# Mutating a minibinder against a protein-tyrosine-phosphatase

The target was a protein-tyrosine-phosphatase from Phaffomycetaceae.

Target sequence: MMMDQFQNKHAMANNISQLQPQKLSSNVWIGPLNSVAQNVFLSQNNIKYIIGIMPSQKCVYYLKSFSNDTSCCVSFDPNFNIQKLTEDEGELIMKFNSKFSNNLSYITDNKLSNSIITNIDFQKMLSDYLTLIHSIQEKDPQCGILLFSLNGNDNVLSTFAMAGIIDQHNCDISSAFSYLRSIRPSVAPIDEFGYYAHELMKFQLNNKALKQFGGDDGSTPTKIKRDARDALGEEGDIHHHSPRNVKRTIL

Starting minibinder: SKEEIIEFLENIGRYAAVPAFEILDKSEDASEEDERDAVSRFEKLMKRVKELISTSDLSDPESVAEVLVQIAKLSREFLREVRRSLRR

Computed backbone of the complex, before any changes:
């Protein structure tokens, strides 16, 4: 009888751990939908930003239904299609954006001005996410951020979390997933990521290249000038403005 | 602390919203009225959860374990109600 009671309590406790938000970094938490209404958690960790990774029409409805008025909310939805919304959904989206767009613009120095964030280019989605995270950390380093999806375990939410881990630690996908899994063991396995694993690979390679040049090569312009000159012919035409950099000026 | 225990127990009940909205999301026939009904039922669940917590001795580990069991039962009944409301 005592063993059965202990085993039941232990099994129940193990099943409960995934119901809670977990801390990814100094300021960022990850969790399921119920976390947005967990008032003691939100207050104790100074959560001022709630970021939903889910279909935006659902995100807006859930946040209206469950969240407190104390947080700035942002929705990231790679598949958002305004033309498929009902009239009521469109009204909720408009009210959501109207409520949060000014704070978003302020915190990001007008780099982000729409609280519904979507782009056909998923790399731009990840870039916008990191811009938001970095802007909050820079202007309000004591502010907490809650990253959520419905169950907190899906591949899309995990992709955004992993992008943050890769960005912060300059690590590969394998290491980022191991870290994420160590914090939140319930997340979907990496082989279920599909398309998003490909996008994380692209992101990892781009991130490594950026940090290599940004961190180490500021002192040897001659070698970099030759390499950059060879590479310019391979960059896309539209993105030739990439060189807001000193490398163009070393003429 | 007592406040941390209360928040923990309430959050166990609050998590029931996750499977409830998964049910609604998988239903192609679910309307906005079905979503509002599910939110209303969830509010009733949380009222019952809060009443259960308020009448329990949270300093006694056996009493806390019994509250967890009762929250699980209430959550399962809530989910059955959400499923039933979607049947034709």
């Amino acid at each position: 009888m005592m063993m059965d009671q202990f085993q039941n309590k232990h099994a129940m406790a193990n099943n409960i751990s995934q119901l809670q938000p977990q801390k990814l970094s100094s300021n960022v938490w990850i969790g399921p939908l119920n976390s947005v209404a967990q008032n003691v958690f939100l207050s104790q960790n100074n959560i001022k930003y709630i970021i939903g990774i889910m279909p935006s029409q659902k995100c807006v409805y859930y946040l209206k239904s469950f969240s407190n008025d104390t947080s700035c909310c942002v929705s990231f939805d790679p598949n958002f299609n305004i033309q498929k919304l009902t009239e009521d959904e469109g009204e909720l989206i408009m009210k959501f954006n109207s409520k949060f767009s000014n704070n978003l613009s302020y915190i990001t120095d007008n780099k982000l001005s729409n609280s519904i964030i979507t782009n056909i280019d998923f790399q731009k989605m990840l870039s916008d996410y990191l811009t938001l995270i970095h802007s909050i950390q820079e202007k309000d380093p004591q502010c907490g951020i809650l990253l959520f999806s419905l169950n907190g375990n899906d591949n899309v939410l995990s992709t955004f979390a992993m992008a943050g881990i890769i960005d912060q630690h300059n690590c590969d996908i394998s290491s980022a997933f191991s870290y994420l899994r160590s914090i939140r063991p319930s997340v979907a396995p990496i082989d279920e990521f599909g398309y998003y694993a490909h996008e994380l690979m692209k992101f990892q390679l781009n991130n490594k290249a950026l940090k290599q040049f940004g961190g180490d090569d500021g002192s040897t312009p001659t070698k970099i000038k030759r390499d950059a000159r060879d590479a310019l012919g391979e960059e896309g035409d539209i993105h030739h403005h990439s060189p807001r950099n000193v490398k163009r000026t070393i003429l | 602390s007592k406040e941390e225990i209360i928040e923990f127990l309430e959050n166990i009940g609050r998590y029931a919203a996750v499977p409830a909205f998964e049910i609604l999301d998988k239903s192609e026939d679910a309307s906005e009225e079905d979503e509002r009904d599910a939110v209303s039922r969830f509010e009733k669940l949380m009222k019952r959860v809060k009443e259960l917590i308020s009448t329990s001795d949270l300093s006694d580990p056996e009493s806390v374990a019994e509250v967890l069991v009762q929250i699980a039962k209430l959550s399962r009944e809530f989910l059955r109600e959400v499923r039933r409301s979607l049947r034709r």

Nothing was measured in a laboratory: every structure and outcome here was computed.

## E7→Y, I12→K, E35→S and L68→F

In the starting binder, E7 lay against target Q38 and V40, I12 met target I16, and E35 formed a salt bridge with target K58. Binder L68 grazed target M12 and I16.

The design ranked worse, leaving the start as the incumbent. It had no reliable pose, although a charge beside target I16 was a plausible liability.

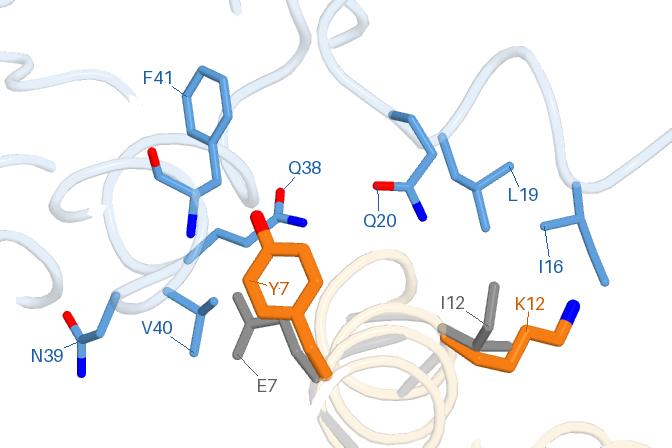
E7→Y and I12→K overlaid on the incumbent's pose near target I16, Q38 and V40, with old side chains gray, new ones orange and target residues blue. In every panel, a dashed line is a polar contact in that particular model; the text goes by what most predictions agree on, which may be fewer bonds.

## I12→M, V18→R and E35→Q

Binder I12 touched target I16, V18 rested on target L150 and N151, and E35 paired with target K58.

This combination was less likely to bind, by the model, and was dropped. Its placement was uncertain. A long, charged arginine may have suited the leucine contact poorly, and glutamine could not keep the salt bridge.

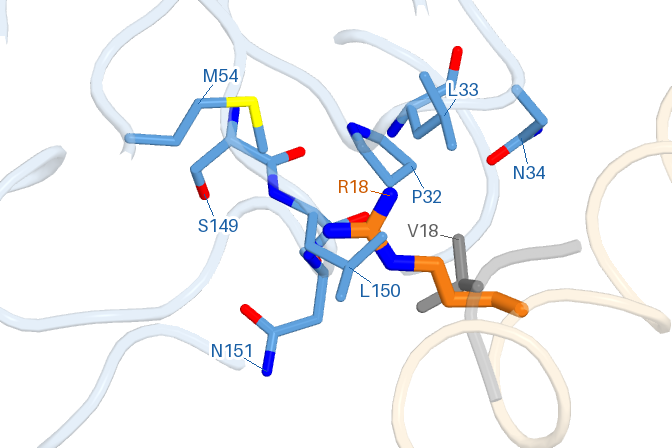
V18→R superimposed on the incumbent's pose near target L150 and N151.

## N11→Y, F21→W and A65→D

Binder N11 hydrogen-bonded to target Q20, N34, Q38 and the L19 backbone. Binder F21 lay against target Y62, F66 and L150, while A65 had no lasting contact.

The mutations were computed to be unfavorable and were discarded. No dependable complex emerged, perhaps because two interface side chains had grown at once.

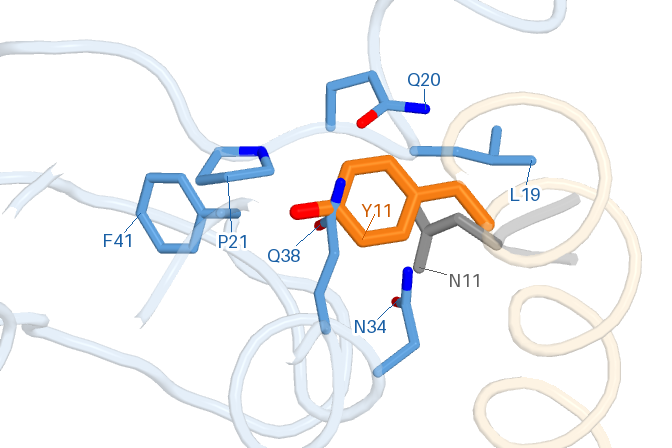
N11→Y overlaid on the incumbent's pose among target L19, Q20, N34 and Q38.

## F8→L and N11→D

Binder F8 leaned on target I16, and N11 made its hydrogen bonds around target Q20 and N34.

Binding was predicted to weaken, so the incumbent stayed. The model could not settle on a pose. Aspartate resembles asparagine in shape, but its charge may have been costly to bury.

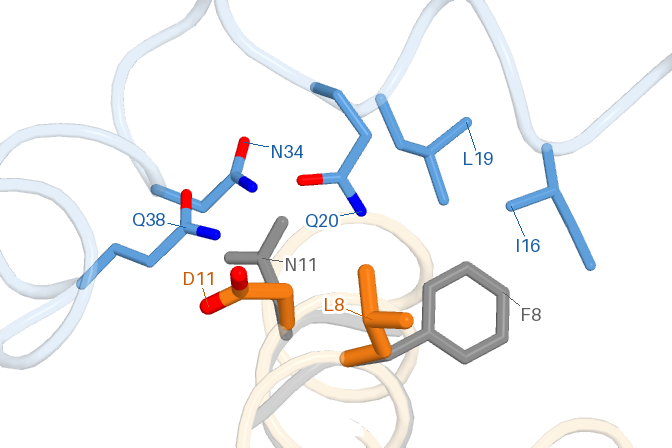
N11→D and F8→L placed on the incumbent's pose beside target I16, Q20 and N34.

## E22→D, D25→E, E35→Y and M46→K

Binder E22 touched target L150 and hydrogen-bonded to N151. Binder D25 and E35 both formed salt bridges with target K58, whereas M46 had no consistent partner.

The design ranked better and became the incumbent. Its Y35 packed against target K58 and Y62. Binder D22 only brushed target L150, E25 brushed K58 and C59, and K46 remained free, while E7 left target Q38. The new aromatic surface may have outweighed the lost salt bridges, though no mutation was isolated.

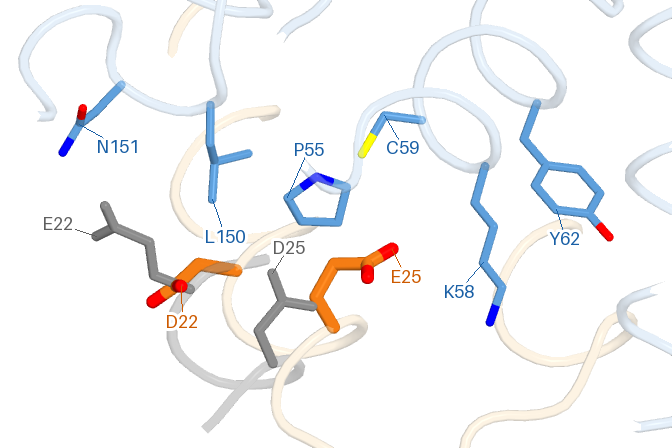
D25→E and E22→D near target K58, C59, L150 and N151.

## I12→K and E43→N

Binder I12 now sat against target L19, and E43 made no regular contact.

This pair was far less likely to bind, by the model, and was rejected. No trustworthy pose remained. As before, lysine put a charge where a hydrophobic side chain had met the target, a likely cause.

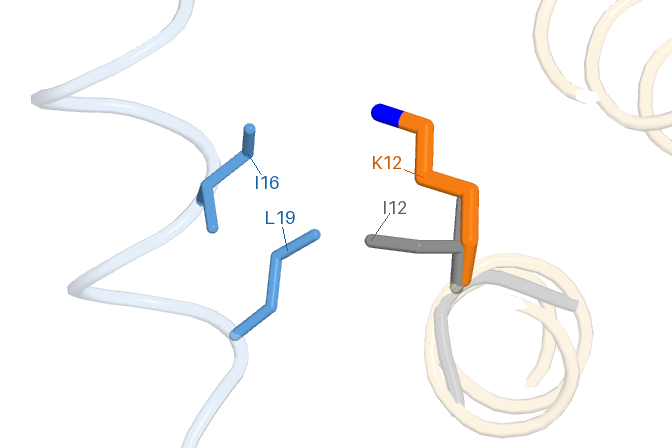
I12→K overlaid on the incumbent's pose beside target I16 and L19.

## F21→I, E32→N and V39→I

Binder F21 rested on target L33 and C59. Target Y62 was touched lightly by binder E32 and more fully by V39.

The design ranked far worse and was set aside. Its position on the target was unresolved, but isoleucine may have lacked the reach and flat face of phenylalanine.

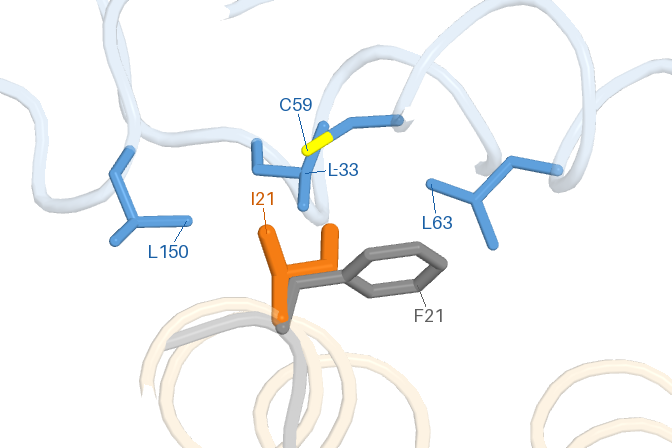
F21→I superimposed on the incumbent's pose near target L33 and C59.

## R14→S, E32→D and K50→E

Binder R14 lay on target A37, E32 skimmed target Y62, and K50 had no stable partner.

Predicted to bind more tightly, this design replaced the incumbent. Binder S14 hydrogen-bonded to target N34 and Q38, D32 did so to Y62, and E50 stayed free. Binder K46 gained a bond to the target A37 backbone, while N11 lost hydrogen bonds to target L19 and N34, and E7 left V40. The shorter side chains may have allowed a closer polar fit.

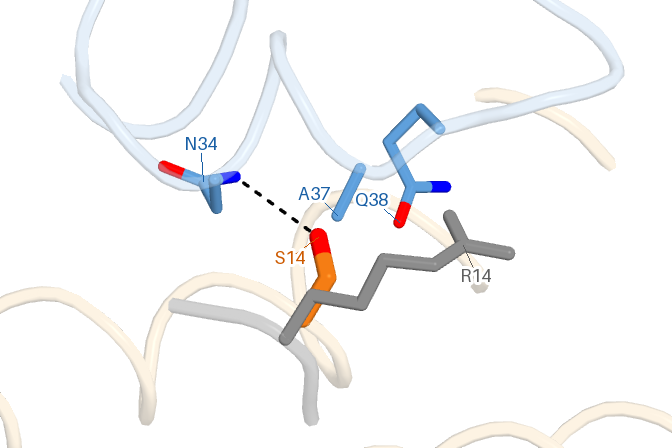
R14→S beside target N34, A37 and Q38.

## N11→I, S14→H, Y15→V and D22→M

Binder N11 touched target Q20 and bonded through its backbone to N34. Binder S14 bonded to target N34 and Q38, Y15 covered L19, P32 and N34, and D22 met L150.

The changes were computed to be unfavorable and were not kept. Binder I11 touched target L19 and Q20, H14 lay on A37, V15 no longer reached P32, and M22 stayed on L150. Losing the hydrogen bonds at binder positions 11 and 14, along with the ring at 15, probably outweighed a new salt bridge from binder D32 to target K58.

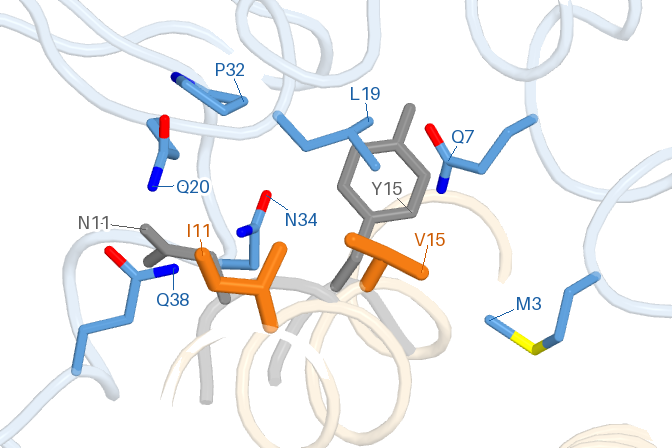
Y15→V and N11→I near target L19, Q20, P32 and N34.

## E7→R, V18→F, D22→R and E25→V

Binder E7 grazed target F41 and Q44, V18 met L150 and N151, D22 met L150, and E25 lay against C59.

Much weaker binding was predicted, and the incumbent stood. With no credible pose, crowding around target L150 and the removal of three acidic groups were only candidate explanations.

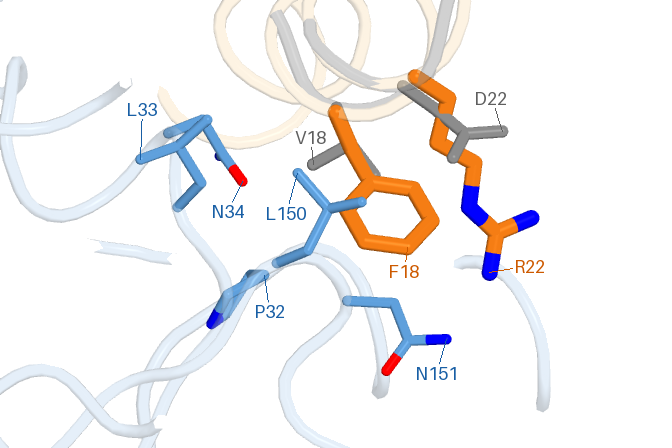
V18→F and D22→R overlaid on the incumbent's pose near target L150 and N151.

## N11→A and D22→E

Binder N11 still contacted target Q20 and, through its backbone, N34. Binder D22 rested on target L150.

The pair was more likely to bind, by the model, and was carried forward. Both new residues preserved those contacts, with E22 restoring the starting amino acid. Binder I6 gained target V40, and E10 gained Q38 and a bond to the N39 backbone, although S14 lost its bond to Q38 and E25 left C59. Alanine, being small and helix-favoring, may have let the first helix settle closer.

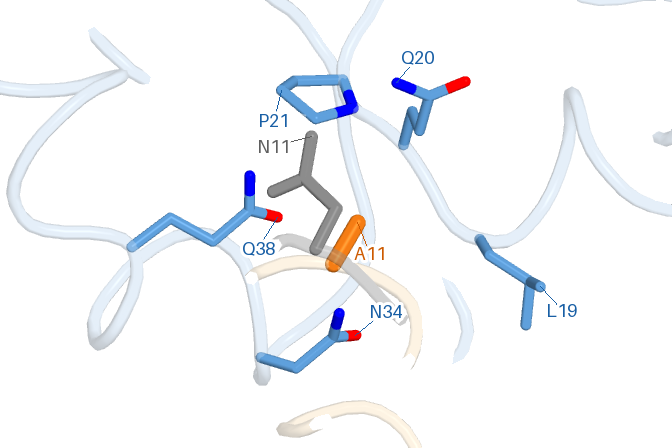
N11→A beside target Q20 and N34.

## E10→K, Y15→L and S75→Y

Binder E10 lay along target Q38, N39 and V40, hydrogen-bonding to the backbone of the last two. Binder Y15 covered target L19, P32 and N34, while S75 had no persistent contact.

The design ranked far worse and was abandoned. It yielded no reliable complex. Lysine cannot accept hydrogen bonds as glutamate does, and leucine offers less surface than tyrosine, so either could have contributed.

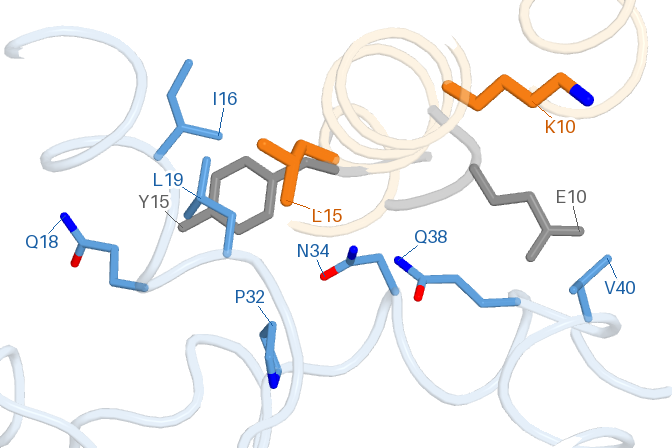
Y15→L and E10→K placed on the incumbent's pose near target L19, P32, Q38 and V40.

## F8→Y, L24→E, Y35→N and A72→Y

Binder F8 brushed target I16 and Q20, and Y35 packed on K58 and Y62. Neither L24 nor A72 of the binder steadily touched the target.

These mutations were computed to be strongly unfavorable, and the incumbent remained. The pose was indeterminate. Removing the ring at position 35 may have mattered, as may disturbing the binder's own fold.

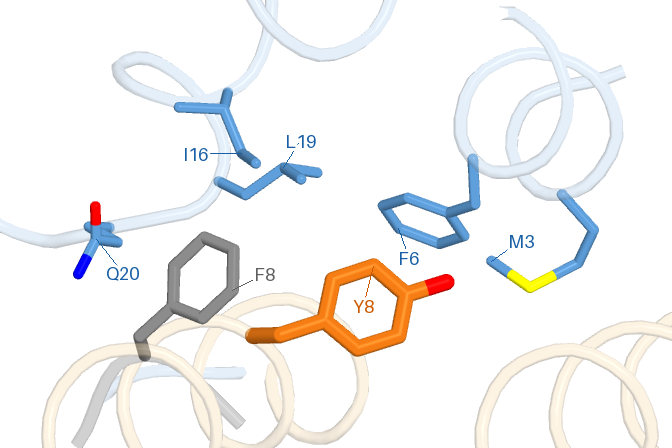
F8→Y overlaid on the incumbent's pose near target I16 and Q20.

## S14→N and E50→D

Binder S14 hydrogen-bonded to target N34, and E50 just reached target N39.

The design was predicted to bind more weakly and was not adopted. Binder N14 bonded instead to target Q38 and the A37 backbone, while D50 still grazed N39. Binder A11 also lost its backbone bond to target N34, suggesting that the larger side chain at 14 displaced the helix from that residue.

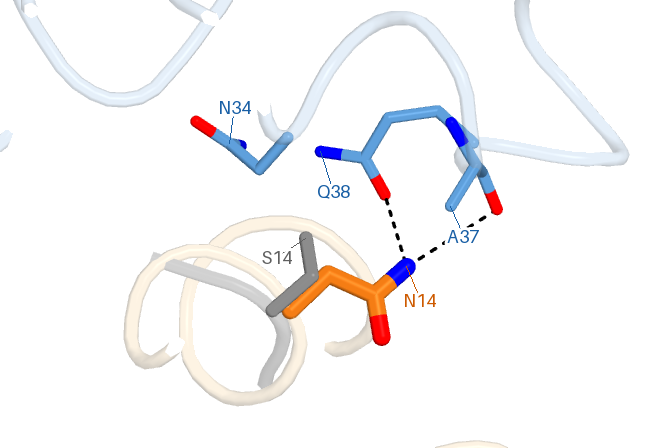
S14→N among target N34, A37 and Q38.

## F21→T, E25→H and K46→N

Binder F21 packed on target L33 and C59, E25 hydrogen-bonded to S56, and K46 lay against A37.

Ranking far worse, the design left the incumbent in place. The binder shifted: T21 met target L150, H25 had no steady partner, and N46 only skimmed target A37. Threonine was probably too small to replace the phenyl ring.

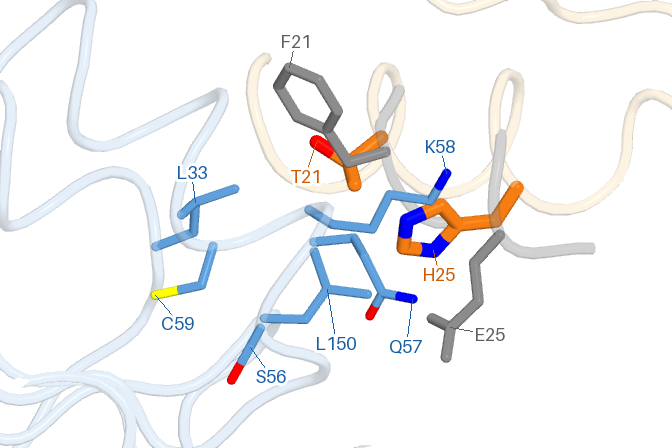
F21→T and E25→H near target L33, S56, C59 and L150.

## E10→L, A11→V, Y15→P and F21→N

Binder E10 held target Q38 through V40, A11 met Q20 and N34, Y15 covered L19, P32 and N34, and F21 met L33 and C59.

The design was far less likely to bind, by the model, and was discarded. No convincing pose was found. Four contact residues had changed together, and proline may also have distorted the helix.

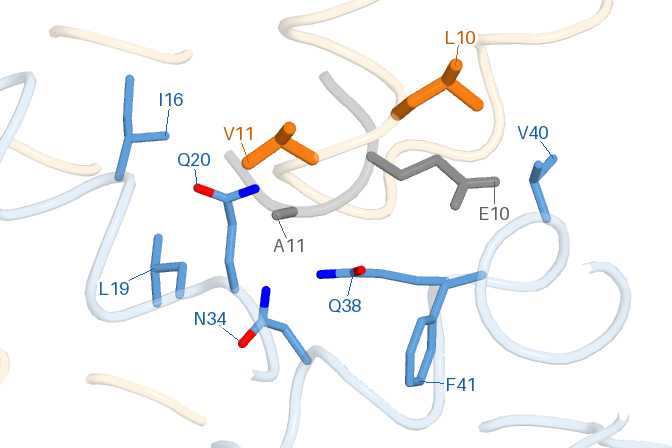
A11→V and E10→L near target Q20, N34, Q38 and V40.

## The resulting binder

The best design came from the N11→A and D22→E step. It ranked far better than the start and had a confidently predicted interface. Its net mutations were N11→A, R14→S, D25→E, E32→D, E35→Y, M46→K and K50→E.

Final sequence: SKEEIIEFLEAIGSYAAVPAFEILEKSEDASDEDYRDAVSRFEKLKKRVEELISTSDLSDPESVAEVLVQIAKLSREFLREVRRSLRR

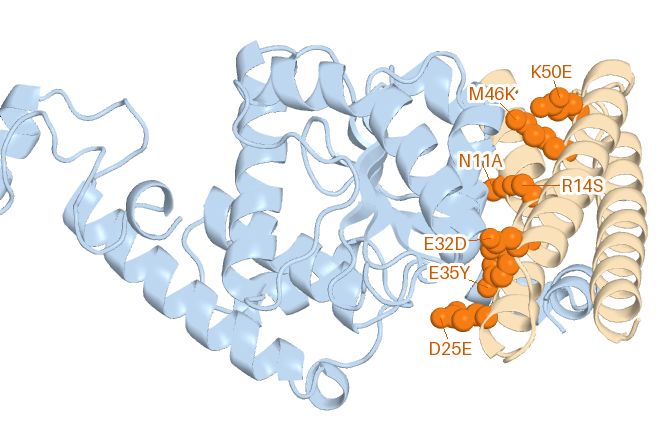
The final complex, with the target pale blue, the binder pale orange and side chains differing from the start as orange spheres.

## What the predictions favored

Mutations always came in groups, so these preferences are inferences. On the binder's first helix, the predictions favored small residues facing target N34: alanine at 11 and serine at 14. Around these they favored nonpolar or aromatic packing, with binder I12 on target I16 and L19, Y15 on L19 and P32, V18 on L150, and F21 on L33 and C59. Acidic side chains suited binder position 10, which bonded to the target N39 and V40 backbone, and positions 22 and 25, beside target L150 and S56.

On the second helix, they favored tyrosine at 35 against target K58 and Y62, supported by binder D32 pairing with K58 and V39 packing on Y62 and F66.

The designs to avoid, by the model, were those with lysine at binder position 12, bulk at 11, 14 or 18, a nonacidic residue at 10, or any of the tested replacements for Y15 and F21.